# Point mutations in a nanobody against a bacterial DUF2442 protein

The target was a bacterial DUF2442 domain-containing protein, possibly a single domain of it, and the binder was a nanobody (VHH).

Target sequence: MVEVNKAKYLGDYVINLSFNNGRSGNVNLEESLFNDKRAAFAVLRDKSEFSKFKVEHSTLVWGDEFELAAEYLFFLAFKDDPELQDQFKAWGYVA

Starting design: EVQLVESGGGLVQAGGSLRLSCVASGIIVRLEDIAWYRQPPGNERDWVATINLKFKMKADSVKGRFTVSRDNAKNTLYLQMNSLEPEDTATYYCWDFDNGIWGQGTLVTVSS

This is the structural model for those sequences.
Amino acid sequence: MVEVNKAKYLGDYVINLSFNNGRSGNVNLEESLFNDKRAAFAVLRDKSEFSKFKVEHSTLVWGDEFELAAEYLFFLAFKDDPELQDQFKAWGYVA
Amino acid sequence: EVQLVESGGGLVQAGGSLRLSCVASGIIVRLEDIAWYRQPPGNERDWVATINLKFKMKADSVKGRFTVSRDNAKNTLYLQMNSLEPEDTATYYCWDFDNGIWGQGTLVTVSS
Repeated sequence: MVEVNKAKYLGDYVINLSFNNGRSGNVNLEESLFNDKRAAFAVLRDKSEFSKFKVEHSTLVWGDEFELAAEYLFFLAFKDDPELQDQFKAWGYVA
Repeated sequence: EVQLVESGGGLVQAGGSLRLSCVASGIIVRLEDIAWYRQPPGNERDWVATINLKFKMKADSVKGRFTVSRDNAKNTLYLQMNSLEPEDTATYYCWDFDNGIWGQGTLVTVSS
């Protein structure tokens, strides 16, 4: 089970994440926020609102109503790692 | 074809808990964007929570009390409802956003 332990805001839509398996990496959430038309994402396109994330429930949370899946964050951080592609396929993030 | 079946409803005292399940059939039916709605007696369906592979979201009225989750191996969504109040009385439905399909519903009655 993938869990986020720690998050550090790097500016723009980029957050450095540390995971429970000892890996850390940067996630850029710009594409995630701008490609989904739901209103919750529109609020987070404002960088001052985006920067208000917290680590709760072992993942990133905004406003106690909206949270990203830790597996999705892990996928975004390591999506080009050839050793993880079978895992990402099993999770449904890649074909 | 996608079929959604809710279960776990029943009668519960205020302050109690229930866990609802929504089961989707077929391997080609992966639960990618599913929501829970509820319909109080004599009222319209209200959005409760959404879950997909990327995020979870819930309505203000249930935050802190309800938790949505999924079990991909069983192709099942759950709604854990805690600290139930009489105002939570409703028929609860799951809805598949991508296919536009409602489940049959499961009735939750919360007594004072």

Residues were numbered sequentially along each chain, without an antibody numbering scheme. All structures and effects on binding were computed, and none was tested experimentally.

The starting design met the target mainly through CDR2. The backbones of binder Lys54, Lys56 and Lys58 hydrogen bonded to those of target Ala69, Glu67 and Glu65, running along a target strand. Binder Phe55 lay against target Arg38, Phe41, Phe66 and Leu68, with binder Met57 nearby on target Ala40 and Phe66. Binder Leu53 rested on the target's Gly92–Tyr93 loop. Salt bridges joined binder Asp33 to target Arg38, binder Lys56 to target Glu67, and binder Lys63 to target Glu65.

Each design carried one mutation on the template, meaning the best design up to that point, and was compared with it.

## 1. Asparagine 52 to tryptophan

Predicted affinity for the target fell sharply after mutation of asparagine 52 to tryptophan. In the template, this CDR2 asparagine only grazed target Arg38. The mutant gave no reliable binding pose, so its contacts could not be read. The bulky indole may not have fitted beside the arginine.

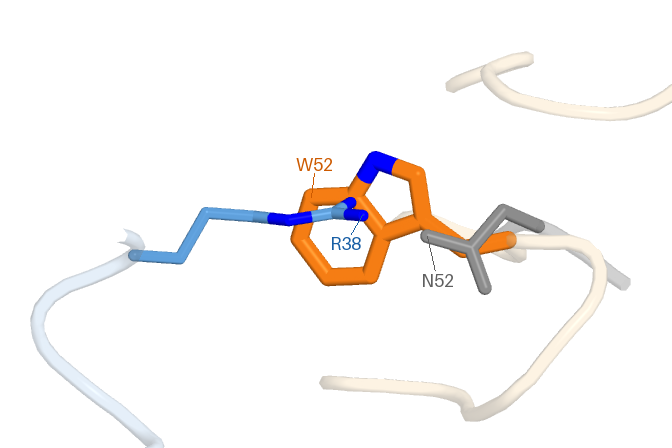
Asparagine 52 to tryptophan near target Arg38, with the old side chain in gray, the new one in orange and target residues in blue. Here and below, any dashes link polar atoms that lie close in one sampled model; the text goes by what most predictions agree on, which may be fewer bonds.

## 2. Phenylalanine 55 to isoleucine

Phenylalanine 55 to isoleucine registered a large drop in computed affinity. The CDR2 ring had nestled among target Arg38, Phe41, Phe66 and Leu68, and without it the binder could not be placed with confidence. Isoleucine is also hydrophobic, but its short, branched shape probably substituted poorly for a flat ring.

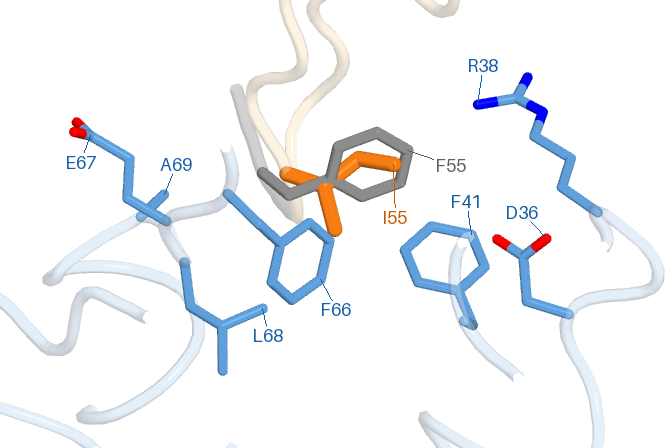
Phenylalanine 55 to isoleucine, with target Arg38, Phe41, Phe66 and Leu68.

## 3. Methionine 57 to phenylalanine

The methionine 57 to phenylalanine variant was predicted to keep about the template's affinity. Like the methionine, the ring touched target Ala40 and Phe66, and it also reached Glu65. This CDR2 site apparently accepted another large nonpolar residue without rewarding the extra contact. Met57 was retained.

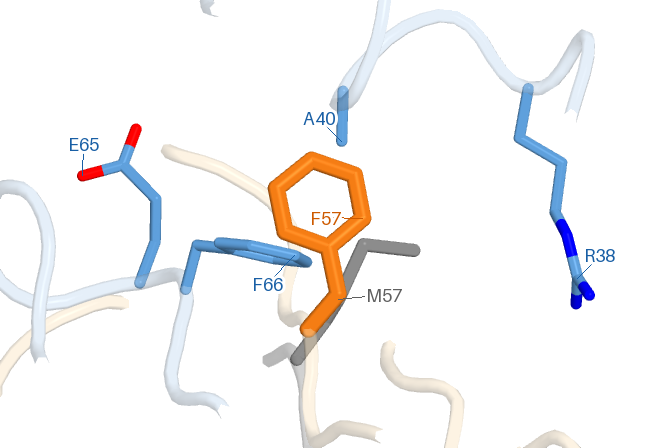
Methionine 57 to phenylalanine, with target Ala40, Glu65 and Phe66.

## 4. Aspartate 33 to serine

Against the template, aspartate 33 to serine was modeled as weaker. The CDR1 aspartate had formed a salt bridge with target Arg38, whereas the small, neutral serine hardly reached it. Losing the charge pair was the likely cost.

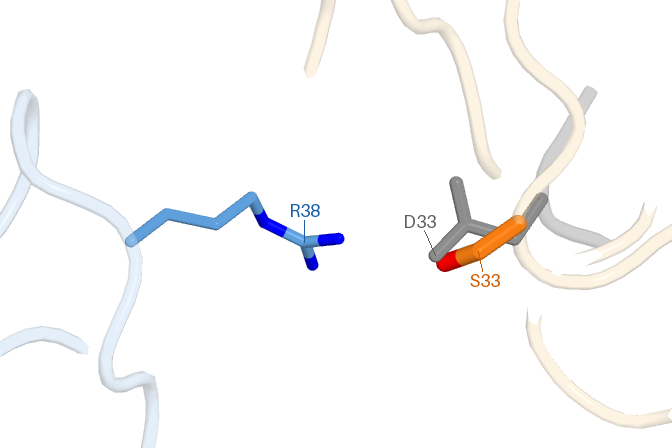
Aspartate 33 to serine, with target Arg38.

## 5. Aspartate 33 to glutamate

Expected affinity increased with aspartate 33 to glutamate. Both acids formed the salt bridge with target Arg38, so the contacts alone did not explain the gain. Glutamate's extra methylene may have let the carboxylate meet the arginine at a better distance or angle. This design became the template.

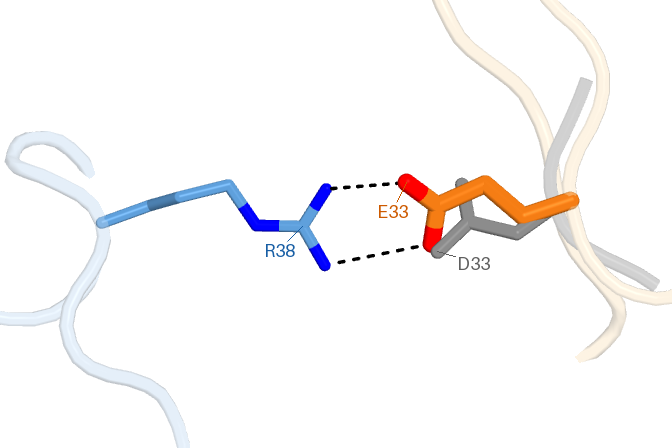
Aspartate 33 to glutamate, with target Arg38.

## 6. Lysine 56 to glycine

For lysine 56 to glycine, the affinity prediction pointed down. Glycine kept the backbone hydrogen bond to target Glu67 but lost the lysine's packing and salt bridge with that residue. Its flexibility may also have loosened CDR2.

Elsewhere, binder Lys58 picked up a salt bridge to target Glu67, binder Arg30 met target Gly92 as binder Leu53 left it, and binder Thr67 hydrogen bonded to target His57. These shifts evidently did not make up the loss.

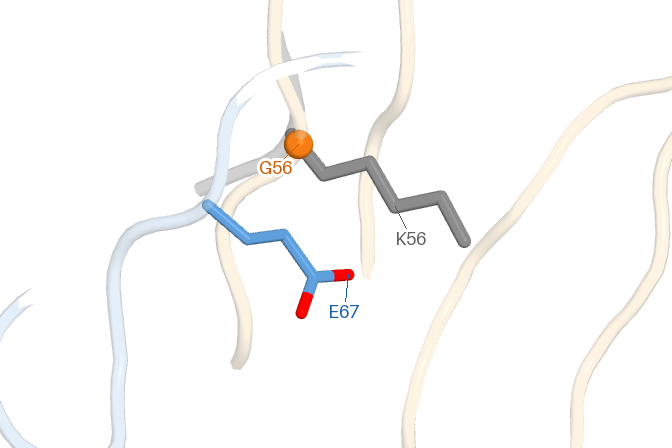
Lysine 56 to glycine, with target Glu67.

## 7. Leucine 53 to isoleucine

The leucine 53 to isoleucine variant was predicted to gain affinity. Both isomers rested against target Gly92 and Tyr93 and made a backbone hydrogen bond to Tyr93, so the contacts offered no clear reason. Ile53 joined Glu33 in the template.

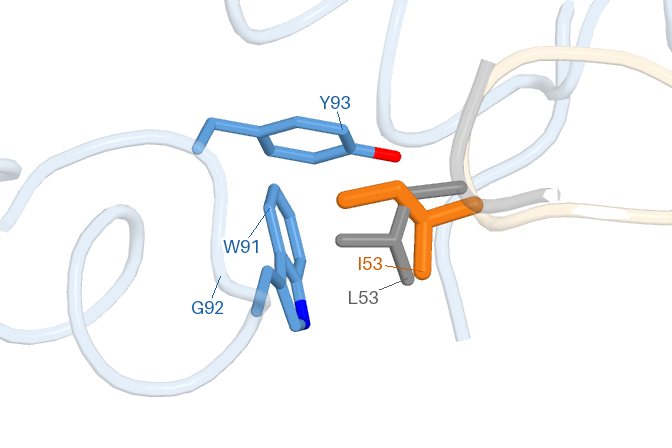
Leucine 53 to isoleucine, with target Trp91, Gly92 and Tyr93.

## 8. Phenylalanine 55 to leucine

Compared with the template, phenylalanine 55 to leucine was much weaker in the model. Leucine still touched target Phe41 and Phe66 but no longer Arg38 or Leu68, and binder Ile53 lost contact with target Gly92. A smaller aliphatic group seemed unable to span the pocket. It also lacked the aromatic face that can stack against an arginine.

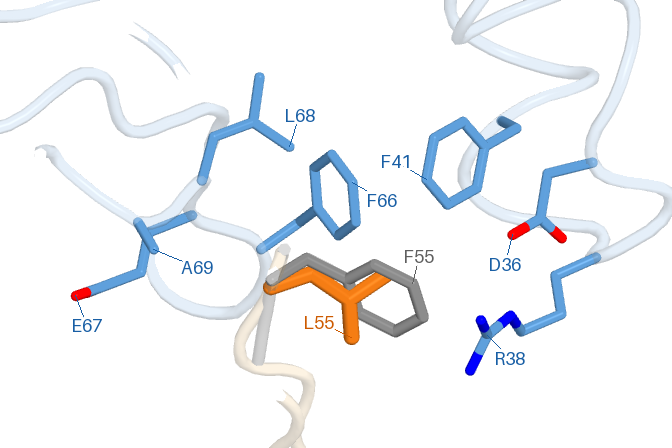
Phenylalanine 55 to leucine, with target Arg38, Phe41, Phe66 and Leu68.

## 9. Phenylalanine 55 to tyrosine

Computed affinity decreased following phenylalanine 55 to tyrosine. The ring kept its contacts with target Arg38, Phe41, Phe66 and Leu68, which may be why the loss was milder than with leucine or isoleucine. The added hydroxyl was perhaps crowded, or poorly solvated, in this largely nonpolar pocket.

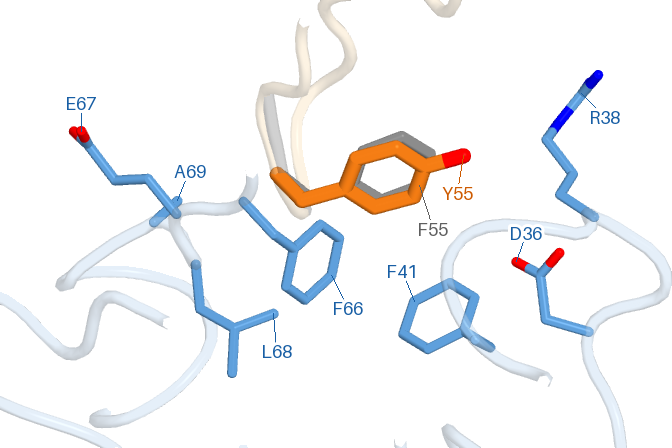
Phenylalanine 55 to tyrosine, with target Arg38, Phe41, Phe66 and Leu68.

## 10. Glutamate 33 to lysine

Glutamate 33 to lysine came back with a steep fall in predicted affinity. The glutamate had paired with target Arg38, and the lysine design yielded no trustworthy arrangement of the complex. Charge reversal presumably turned attraction into repulsion, consistent with a heavier penalty than neutral serine had incurred.

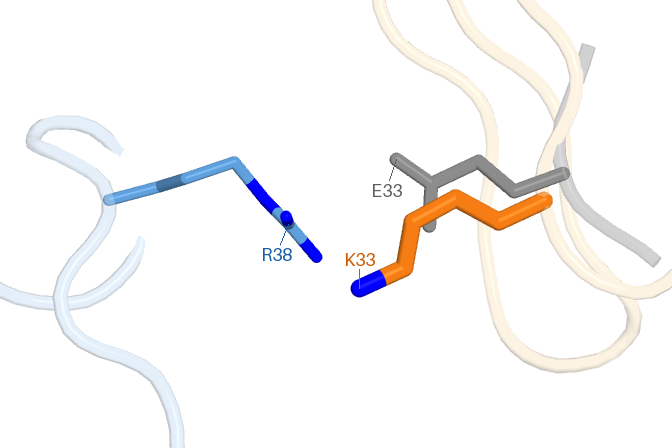
Glutamate 33 to lysine, with target Arg38.

## 11. Methionine 57 to valine

The methionine 57 to valine variant was expected to lose affinity. In the current template, the methionine lay against target Phe41 and Phe66, while valine reached only Phe66. Binder Lys58 gained a hydrogen bond to the backbone of target Asp64, apparently without compensating. Since phenylalanine had been tolerated here, valine was probably too short to cover the patch.

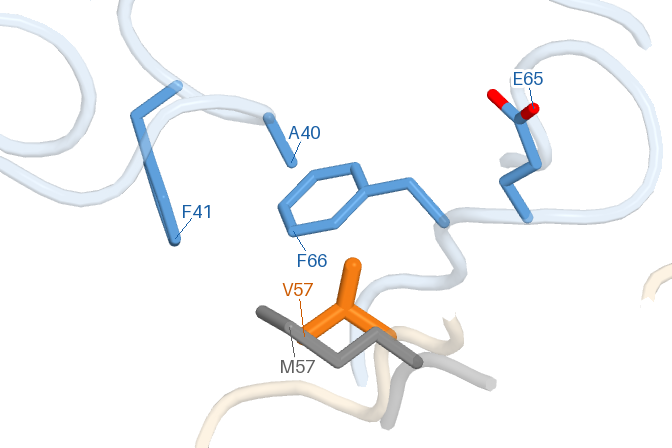
Methionine 57 to valine, with target Phe41 and Phe66.

## 12. Threonine 50 to glutamine

Relative to the template, threonine 50 to glutamine was predicted to be far weaker. Both residues made only glancing contact with target Arg38, which left the large loss unexplained. The longer side chain might have disturbed the base of CDR2 or the nearby salt bridge from binder Glu33.

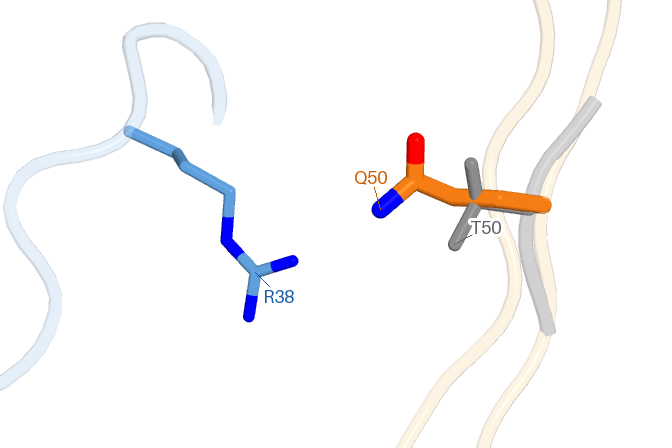
Threonine 50 to glutamine, with target Arg38.

## 13. Methionine 57 to lysine

Modeled affinity dropped greatly after methionine 57 to lysine. Lysine kept the contact with target Phe66 but not Phe41, and binder Ile53 came away from target Gly92. Lysine has ample length, so the likelier problem was its charge, placed at a nonpolar patch and not far from target Arg38.

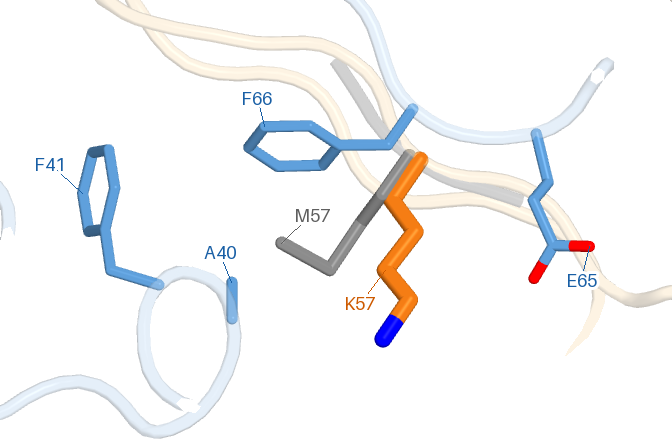
Methionine 57 to lysine, with target Phe41 and Phe66.

## 14. Lysine 54 to asparagine

For lysine 54 to asparagine, the affinity prediction was essentially flat. Asparagine preserved both the backbone hydrogen bond with target Ala69 and the contact with Tyr72 on a target helix. The positive charge therefore seemed dispensable at this CDR2 position. The template kept Lys54.

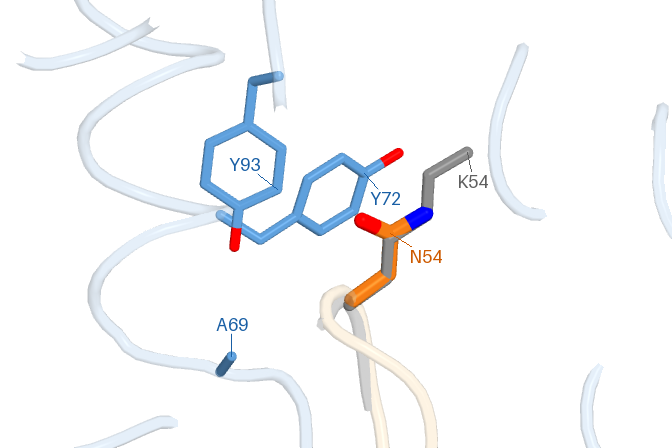
Lysine 54 to asparagine, with target Ala69 and Tyr72.

## 15. Isoleucine 53 to alanine

The isoleucine 53 to alanine variant gained predicted affinity. Alanine gave up the contact with target Gly92 but still touched Tyr93 and kept the backbone hydrogen bond to it. Bulk was apparently unnecessary here, and a methyl group may have let the loops meet more comfortably, although that would not explain why isoleucine had outdone leucine. The template now carried Glu33 and Ala53.

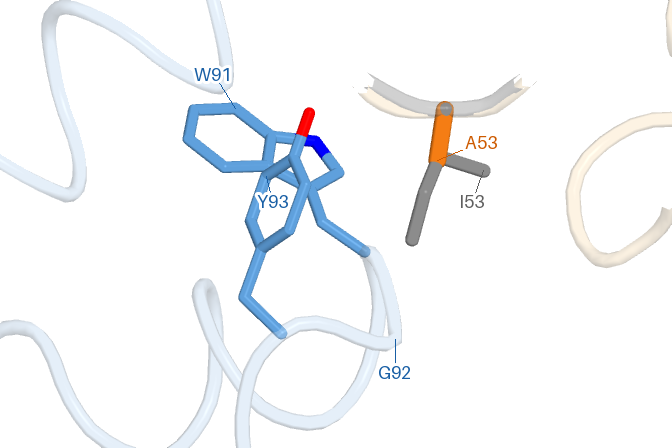
Isoleucine 53 to alanine, with target Trp91, Gly92 and Tyr93.

## 16. Lysine 54 to tryptophan

Set against the template, lysine 54 to tryptophan was computed to be weaker. Tryptophan kept the backbone bond to target Ala69 and the contact with Tyr72, and it extended to Tyr93. Binder Met57 also met target Arg38. The added contacts did not account for a loss, but a large, rigid indole may have crowded a site that suited lysine and asparagine equally.

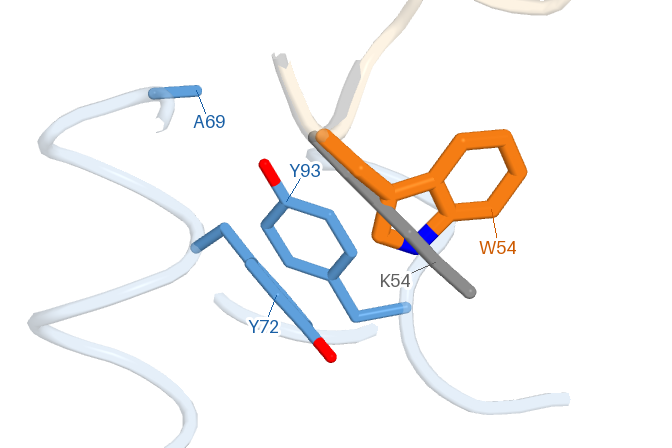
Lysine 54 to tryptophan, with target Ala69, Tyr72 and Tyr93.

## 17. Phenylalanine 55 to aspartate

Predicted affinity decreased steeply with phenylalanine 55 to aspartate. The acid formed a salt bridge with target Arg38 and still touched Phe66 and Leu68, but it lost Phe41 and sat close to the like charge of target Asp36. Binder Met57 gained contact with target Arg38. The new ion pair probably could not repay the missing ring, the repulsion and the cost of burying a carboxylate.

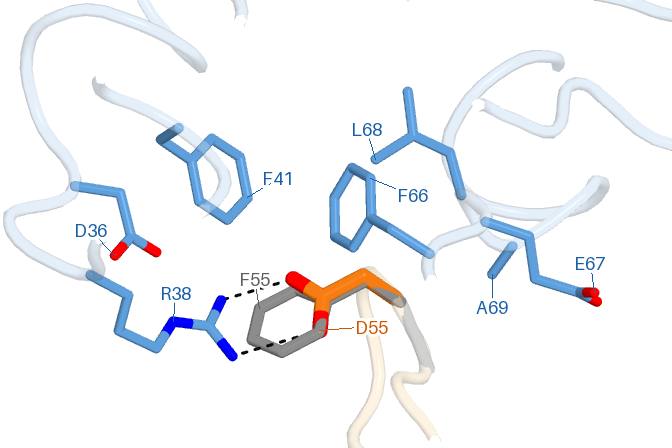
Phenylalanine 55 to aspartate, with target Asp36, Arg38, Phe41, Phe66 and Leu68.

## 18. Arginine 30 to serine

Arginine 30 to serine showed a decline in computed affinity. In the template, this CDR1 arginine hydrogen bonded to the backbone of target Trp91 and also lay against that residue. Serine kept a hydrogen bond but lost the packing, suggesting that the long side chain contributed through surface contact.

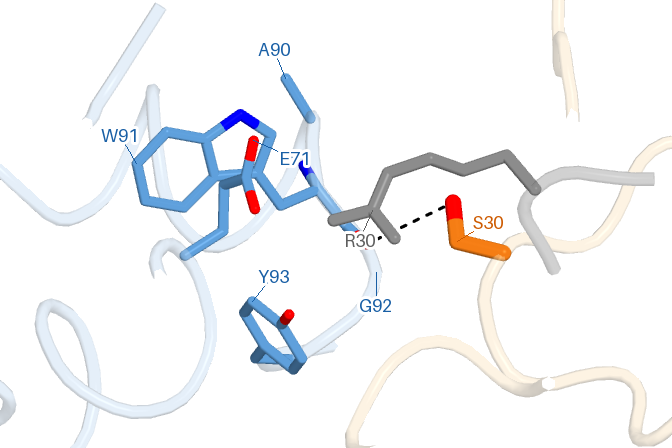
Arginine 30 to serine, with target Trp91 and its neighbors Ala90, Gly92 and Tyr93.

## 19. Phenylalanine 55 to isoleucine

The phenylalanine 55 to isoleucine variant, now made with Glu33 and Ala53 present, was again predicted to lose much affinity. This time a pose was obtained, in which isoleucine touched target Phe41 and Phe66 but missed Arg38 and Leu68, as leucine had. Binder Met57 shifted from target Phe41 to Arg38. The result supported the inference that this pocket needed the breadth of a ring.

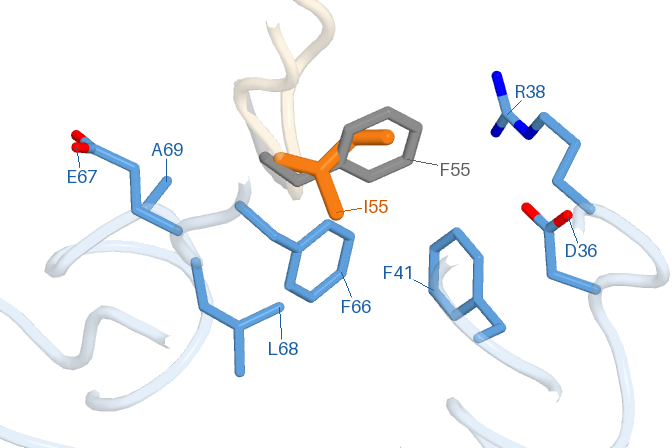
Phenylalanine 55 to isoleucine, with target Arg38, Phe41, Phe66 and Leu68.

## The best design

The best design differed from the start by aspartate 33 to glutamate and leucine 53 to alanine, the latter reached by way of isoleucine. Its predicted binding was far better than that of the starting design, and its interface was modeled with confidence.

Final sequence: EVQLVESGGGLVQAGGSLRLSCVASGIIVRLEEIAWYRQPPGNERDWVATINAKFKMKADSVKGRFTVSRDNAKNTLYLQMNSLEPEDTATYYCWDFDNGIWGQGTLVTVSS

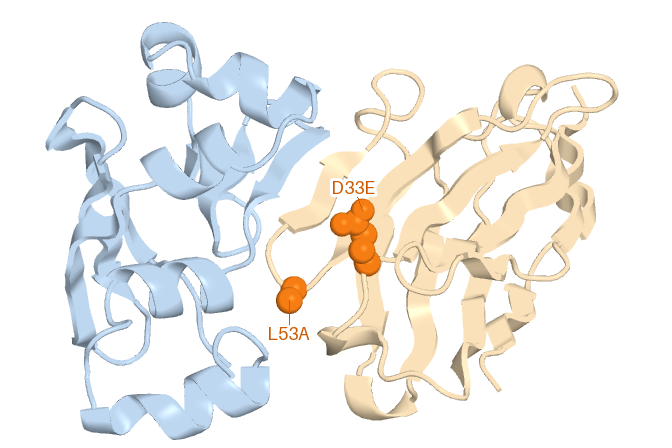
The whole final complex, with the target in pale blue, the binder in pale orange and the side chains that differ from the start as orange spheres.

## What the target wanted from a binder

The predictions favored a CDR2 whose backbone bonded to target Glu65, Glu67 and Ala69, with phenylalanine at binder position 55 filling the pocket of target Arg38, Phe41, Phe66 and Leu68. Every replacement tried there fared worse, tyrosine least so. Beside it, binder position 57 preferred a large nonpolar side chain, methionine or phenylalanine, over a short or positively charged one.

Around this core, the models favored an acid at binder position 33 facing target Arg38, with glutamate ahead of aspartate. They also favored binder Lys56 paired with target Glu67, and the long side chain of binder Arg30 against target Trp91. Binder position 53 did best as a small alanine that kept its backbone bond to target Tyr93, while position 54 accepted lysine or asparagine.

The predictions argued against removing or reversing the charge at binder position 33, glycine at 56, and the larger side chains tried at 50, 52 and 54. Added contacts, even a new salt bridge, did not by themselves improve predicted binding.